# Designing a minibinder against RssA

The target is the NTE family protein RssA from Roseibium aggregatum, possibly a single domain of it.

Target sequence: MVGGNSMGALIGAQFAKGDSPDEILENTLALTRKGERPTLPLVSLVGGRRFARSLENMFEGLTFEDLWTPFFTVACDLTQATTEVLDSGPLHFAVRASNSPAGIFPPTLKQGHLLVDGAILNNVPVDAMRDRVGSGQVIAVDVNPREDLVVDASLERFGPLDVLTRLFSRRTEKLPTLPEILVRAGIVGGIAHRDQTKAMADLLIEPPVGRFPLIGYGQAHTIAQVGQDAARARLS

Starting binder: SSDSVFSEEFIRKAEELLRRAEERGIDVSDAYELLFILGVLSGIFEFGAFESENTYLVLNFPGESLEEAFS

Backbone model:
């Protein structure tokens, strides 16, 4: 069985339907090429229409029930303030719900409930997997180890004049953007419970501490090989 | 075998991803993380982990790659 959250749900659904790493890479790249447009901020900063259509094209009419490997994803039910496990019906719907950051993308509507990215309450759905399988080996892959939201110490003295100076300077100083702040604020509760959730896994696979270094020629092969070796080391 | 590597086509597509991300001035970290997880999946598949009903997989990959949709 495969479970996933956010882009882990997107990749996990493709893996569960039997796509190769090559196919998953190509399909995921097609999503990132079709940028979302800003919209009137009634319920979200963007319309989400292009993303929704891309998922409909990727999964077409496929359902959870059509998959050879059982799959689930998680979303946050804002209406009831609970984690929702999605395991039936159209894949494109469930993957969209799990990939819709609160306030950035429109929530997904299911039977009168508002669904958003599951990161708010449960960023690593290992507890949902335990409830479904009972016993056996649960492997958790957490690709985004938590990093602190880093700001420059100079912002402690930040006044109205400093704001104007930065807006006109075209500097690359580390000031969080509004979308970054909104996403971070939406997932703070899930971050606080992350270590407890991850401790329920039998095996945890994480990328190396920090970012992958730039090593010049062959970076793609090296990064992919690090991931493959991590799996081999855990499964041997 | 432990010497199994990714296909030349996979490597070309992955290098093209990194090149496009750099050309667009986008943070390539999401591209690195995607390649890492695909490497993990390749290792899990090669090991035959899903032929056993006792092995279960949970993936957490944030939606930060969707920020390209704002550009």
């Amino acid at each position: 069985m495969v479970g996933g959250n956010s882009m882990g749900a997107l990749i996990g659904a493709q893996f569960a339907k039997g796509d190769s790493p090559d196919e998953i890479l190509e399909n995921t790249l097609a999503l990132t090429r079709k940028g979302e447009r800003p919209t009137l901020p009634l319920v979200s900063l963007v319309g989400g229409r292009r993303f929704a259509r891309s998922l409909e094209n990727m999964f077409e009419g496929l359902t959870f029930e059509d998959l050879w490997t059982p799959f689930f994803t998680v979303a946050c039910d804002l209406t009831q303030a609970t984690t929702e496990v999605l395991d039936s019906g159209p894949l494109h719907f469930a993957v969209r719900a799990s990939n819709s950051p609160a306030g950035i993308f429109p929530p997904t509507l299911k039977q009168g409930h508002l669904l958003v990215d599951g990161a708010i309450l449960n960023n690593v759905p290992v507890d949902a997997m335990r409830d479904r399988v009972g016993s056996g080996q649960v492997i958790a892959v957490d690709v985004n180890p938590r990093e602190d939201l880093v700001v420059d110490a100079s912002l402690e003295r930040f006044g109205p004049l400093d704001v104007l100076t930065r807006l006109f300077s075209r500097r690359t100083e580390k000031l969080p953007t509004l979308p970054e702040i909104l996403v971070r604020a939406g997932i703070v509760g899930g971050i606080a419970h992350r270590d407890q959730t991850k401790a329920m896994a039998d095996l945890l696979i994480e990328p190396p501490v920090g970012r992958f270094p730039l090593i010049g020629y062959g970076q793609a092969h090296t990064i992919a090989q690090v991931g493959q070796d991590a799996a081999r080391a855990r499964l041997s | 075998s432990s010497d199994s590597v990714f296909s030349e086509e996979f490597i070309r597509k992955a290098e093209e991803l990194l090149r496009r991300a750099e050309e667009r001035g986008i943070d390539v970290s999401d591209a690195y993380e995607l390649l890492f997880i695909l490497g993990v999946l390749s290792g899990i598949f090669e090991f035959g982990a899903f032929e056993s009903e006792n092995t279960y997989l949970v993936l957490n990959f944030p939606g930060e790659s969707l920020e390209e949709a704002f550009s």

All structures and changes in binding described here come from prediction, not from measurement.

## Contacts along the binder's helices and strand

The first design changes Phe6 to Tyr, Glu33 to Asp and Ile44 to Trp, and ranks far lower than the starting binder, our initial reference. Originally, loop residue Phe6 rests on the target's Ala224 and Gln228, while Glu33 and Ile44 in helix 2 meet its Val143 and Leu235. The variant cannot be placed reliably, so the cause stays unclear.

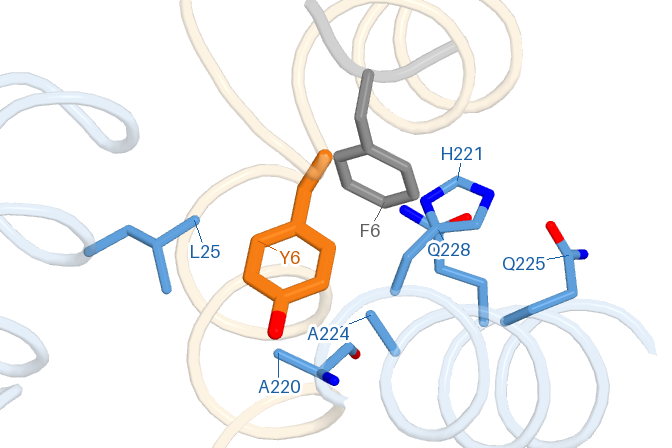
Phe6 to Tyr near the target's Ala224 and Gln228, with the old side chain gray, the new one orange and target residues blue. In every panel, a dashed line is a polar contact in that particular model; the text counts only contacts that most of the models share.

Changing Thr55 to Val and Pro62 to Asp leaves the ranking about level. On the binder's strand, Val55 firms up a marginal contact with the target's Ile139. In the following loop, Asp62 hydrogen-bonds to the target's Asn144, which proline simply leaned against. Neither is kept.

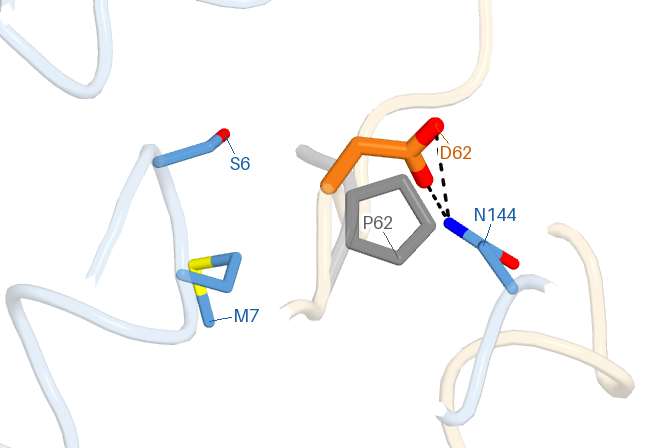
Pro62 to Asp beside the target's Ser6, Met7 and Asn144.

With Asn54 to Thr, Leu57 to Gln and Phe61 to Met, the design ranks lower. All three original residues make backbone hydrogen bonds to the target, and Leu57 and Phe61 also cover its hydrophobic Phe15 and Ile11, respectively. Polar glutamine may suit that surface poorly, though the variant's position is too uncertain to tell.

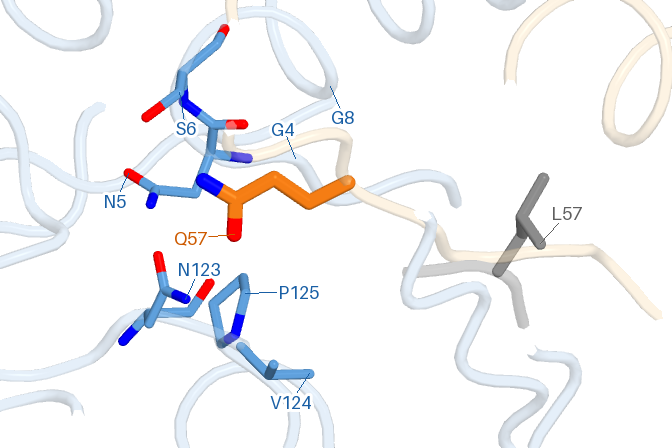
Leu57 to Gln, laid onto the reference pose, with the target's Gly4, Asn5 and Asn123.

Ser4 to Ala with Leu38 to Tyr also ranks lower. Position 4 only grazes the target either way. In helix 2, Leu38 sits against the target's Ile24 and Leu25; tyrosine leaves Ile24 and reaches Pro21 and Asp22, hydrogen-bonding to the latter. The binder's Ser7 and Phe10 lose their contacts there, suggesting that the ring crowds them out.

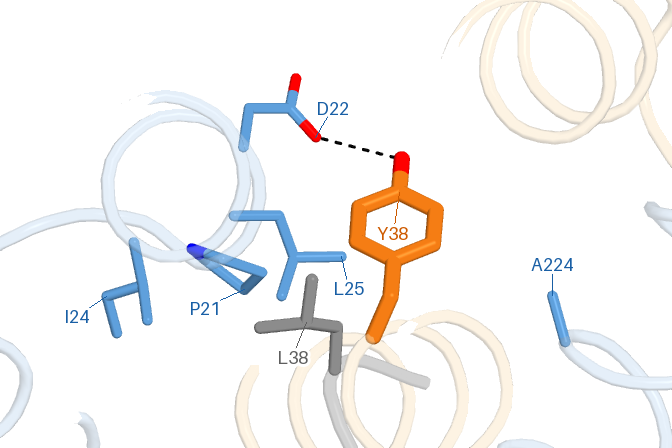
Leu38 to Tyr among the target's Pro21, Asp22, Ile24 and Leu25.

Leu34 to Met plus Asn60 to Thr ranks higher and becomes the reference. Met34 in helix 2 keeps the target's Ile11 and extends to Thr28. Thr60 preserves the strand's backbone bonds to the target's Val141 and Val143, but in this model lacks asparagine's bond to Asp142. Methionine's flexible reach may help, though either change could be responsible.

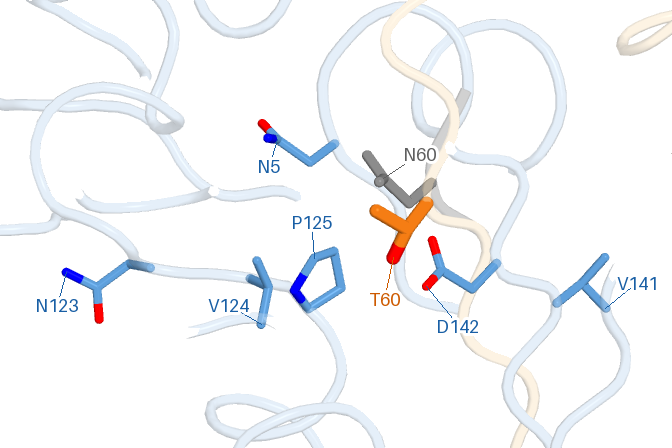
Asn60 to Thr near the target's Asn123, Val141 and Asp142.

The combination of Ser4 to Gly, Lys13 to Pro and Leu57 to Met ranks far lower. Position 4 remains peripheral. Lys13 forms salt bridges with the target's Asp22 and Glu26, whereas proline makes no lasting contact and probably distorts helix 1. Met57 keeps its backbone bonds but trades the target's Ile139 for Val2, and the binder shifts position.

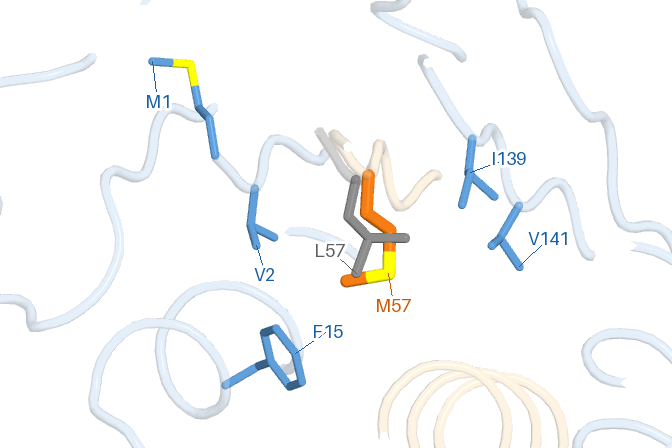
Leu57 to Met with the target's Val2, Phe15 and Ile139.

Next come Phe47 to Glu, Asn54 to Asp and Glu67 to Met. This design ranks higher, and all three carry forward. Glu47 still touches the target's Leu235, and Asp54 retains the backbone bond to its Gln137. In helix 3, Glu67 sat near the target's Asp117, a like charge. Methionine removes that repulsion and reaches the target's hydrophobic Met7 and Phe51, a plausible source of the gain.

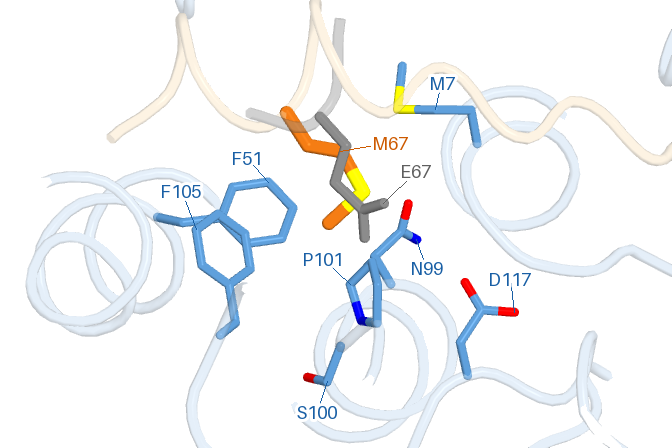
Glu67 to Met among the target's Met7, Phe51, Phe105 and Asp117.

## The face around target residues 205 to 228

Phe6 to Leu together with Phe36 to Leu ranks far lower. Leu6 keeps the same neighbours. Phe36, in helix 2, fills a broad site including the target's Val143, Ile205, Pro207, Phe212 and Val226. Leucine slips away from Val143 and Ile205 and the binder moves, so this site likely needs the larger ring.

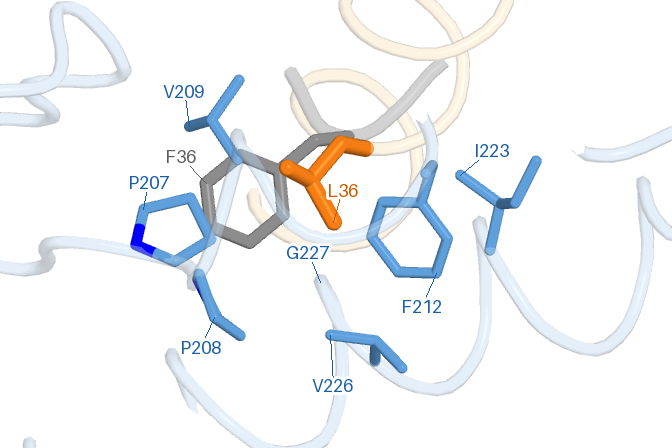
Phe36 to Leu against the target's Pro207, Phe212 and Val226.

The ranking is also far lower for Glu16 to Asn with Leu35 to Trp. Shortening position 16 in helix 1 loses the target's Leu29. Trp35 meets the same target residues as leucine, Leu25, Ala220 and Ile223, but the binder's Phe6 and Phe10 contacts rearrange. Tryptophan may be too bulky for that space.

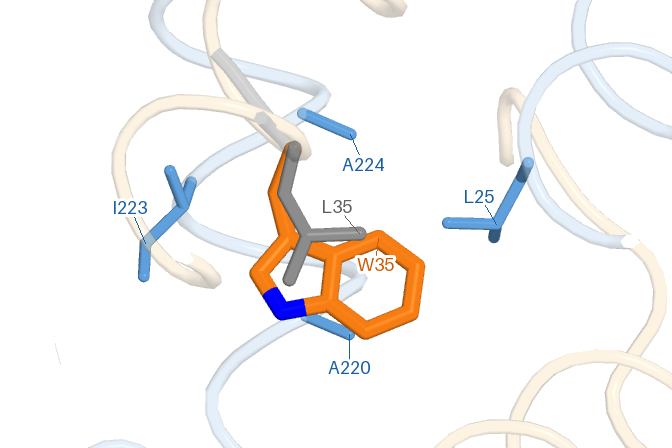
Leu35 to Trp between the target's Leu25, Ala220 and Ile223.

A design with Phe6 to Met and Ser42 to Ile ranks about the same, so the reference stands. Met6 holds the target's Ala224 and Gln225 but loses Gln228. In helix 2, Ile42 replaces a hydrogen bond to that same Gln228 with nonpolar contact against it and the target's Pro21. Gains and losses may cancel.

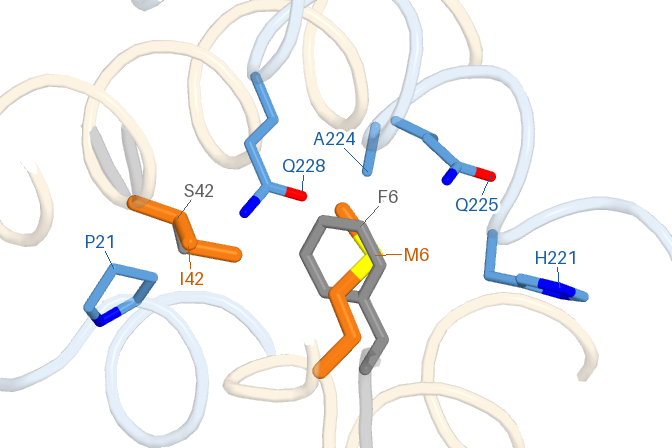
Phe6 to Met and Ser42 to Ile near the target's Pro21, Ala224 and Gln228.

## The strand, its loop and the flanking helices

Ile37 to Met, Thr60 to Ser and Pro62 to Phe together rank higher, giving a new reference. Met37 in helix 2 retains the target's Ile11 and Val143 but loses Val141. Ser60 keeps the hydrogen bonds to the target's Asn123 that Thr60 makes in the preceding reference. Where proline met only the target's Asn144, Phe62 spreads across Pro101, Asp117, Ala119, Val183 and Ile187. Covering this largely hydrophobic patch is the likeliest benefit, although it is not tested alone.

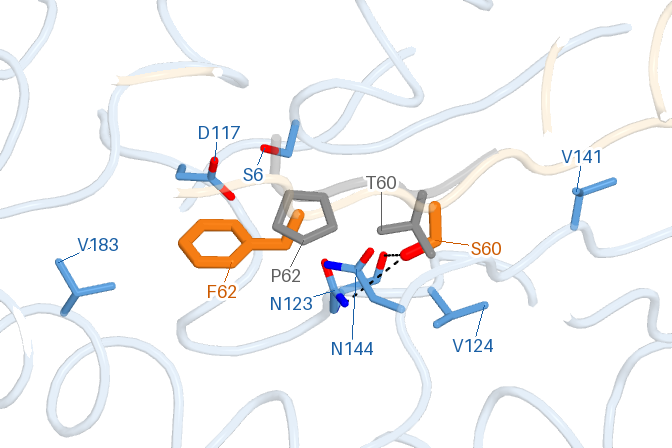
Thr60 to Ser and Pro62 to Phe with the target's Asp117, Asn123, Asn144 and Val183.

Asp3 to Ser with Lys13 to Met ranks level with the reference and is set aside. Salt bridges from Asp3 to the target's Arg232 and from Lys13 to its Glu26 disappear, but methionine still lies along the target's Leu25 and Leu29. Those charge pairs seem dispensable, which fits a structural explanation for proline's earlier result.

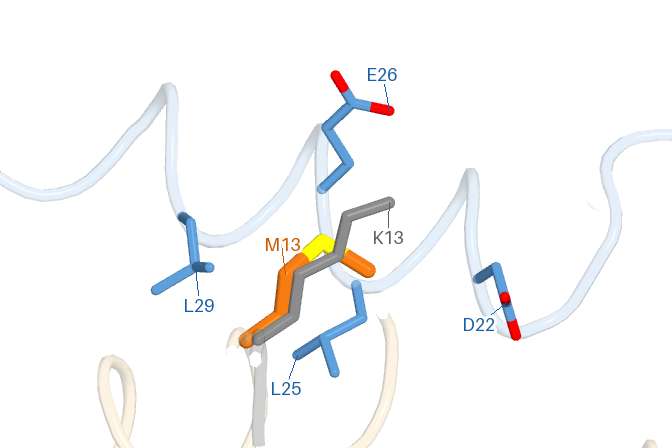
Lys13 to Met beside the target's Asp22, Leu25, Glu26 and Leu29.

Ala31 to Val and Met34 to Phe, both in helix 2, make little difference to the ranking and are not kept. Position 31 has no persistent target contact either way. Phe34 adds the target's Leu25 to Ile11 and Thr28, so the site apparently accepts a ring without rewarding it.

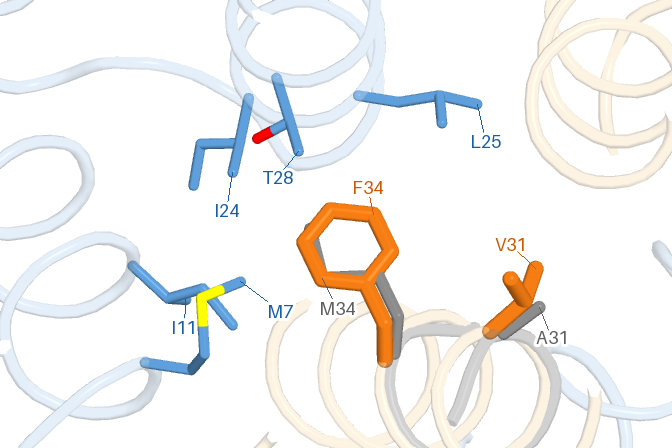
Met34 to Phe and Ala31 to Val, with the target's Ile11, Leu25 and Thr28.

Combining Asp3 to Ser, Arg20 to Lys and Phe70 to Met yields a design that ranks lower. Ser3 again drops its salt bridge, which was tolerated before. Lys20 in helix 1 loses arginine's hydrogen bonds to the target's Thr32 and Leu29 backbone. In helix 3, Met70 keeps the target's Met7, Leu31 and Phe51 but loses Leu10 and a backbone bond to Arg50. Either of these last two changes could explain the drop.

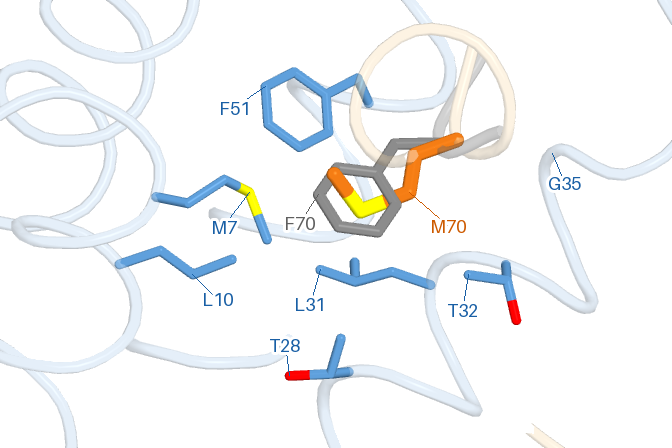
Phe70 to Met among the target's Met7, Leu10, Leu31 and Phe51.

Tyr56 to Ile, Phe61 to Tyr and Glu64 to Asp likewise rank lower. Ile56 maintains strand pairing but loses the target's Met1. Tyr61 keeps the target's Met7, Ile11 and Val143, bringing a hydroxyl into greasy surroundings. The shorter Asp64 in helix 3 no longer reaches the target's Ile104 and Val183. Any of these could contribute.

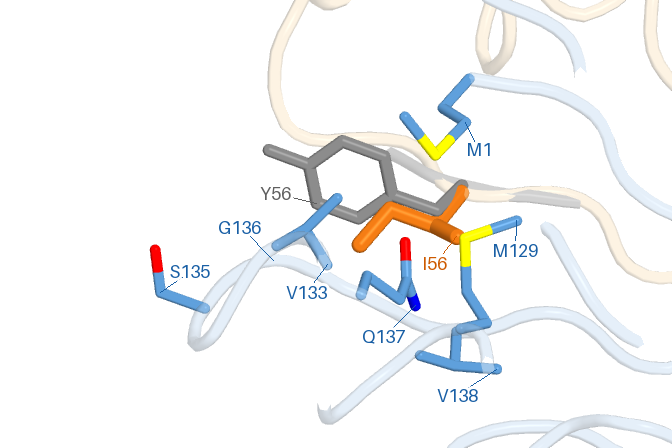
Tyr56 to Ile near the target's Met1, Met129, Val133 and Val138.

With Asp3 to Ser and Tyr56 to His, the ranking is essentially unchanged, as is the reference. Ser3 only brushes the target's Arg232. His56 stays against the target's Met129 and Val133 and hydrogen-bonds to the backbone of its Met1 and Ser135, perhaps offsetting lost contact with Val138.

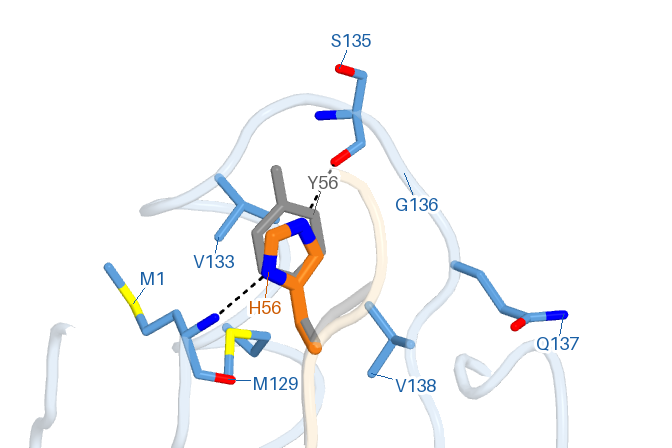
Tyr56 to His with the target's Met1, Met129, Val133 and Ser135.

## What RssA wants from a binder

The best design overall carries Leu34 to Met, Ile37 to Met, Phe47 to Glu, Asn54 to Asp, Asn60 to Ser, Pro62 to Phe and Glu67 to Met. It ranks far higher than the start, with a confidently predicted interface.

Final binder: SSDSVFSEEFIRKAEELLRRAEERGIDVSDAYEMLFMLGVLSGIFEEGAFESEDTYLVLSFFGESLMEAFS

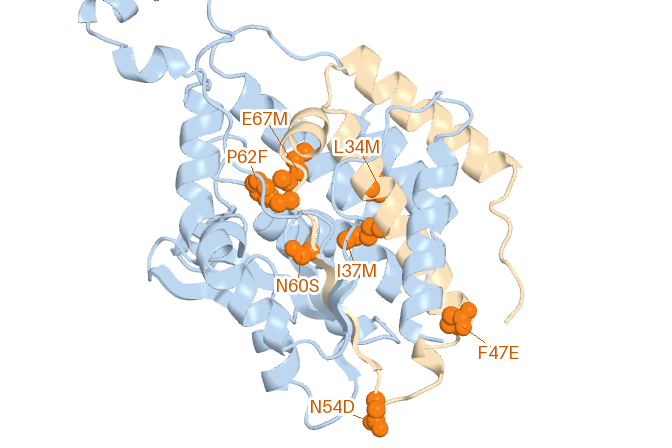
The final complex, with the target pale blue, the binder pale orange and side chains that differ from the start as orange spheres.

The predictions favor a binder strand, residues 56 to 61, that pairs with the target's backbone on both sides and presents hydrophobic Leu57, Val58, Leu59 and Phe61. Position 56 takes tyrosine or histidine, and 60 a small hydroxyl side chain. In the binder's helix 2, they favor a large ring at 36, leucine at 35 and 38, and methionine or phenylalanine at 34. Beyond the strand, the binder's Phe62, Met67 and Phe70 cover hydrophobic patches, while Arg20 supplies hydrogen bonds from helix 1.

Since changes come in groups, individual preferences remain inferences. The predictions argue against proline in helix 1, bulky rings at binder positions 35 and 38, a smaller residue at 36, and negative charge at 67 beside the target's Asp117. The salt bridges from binder positions 3 and 13 appear optional.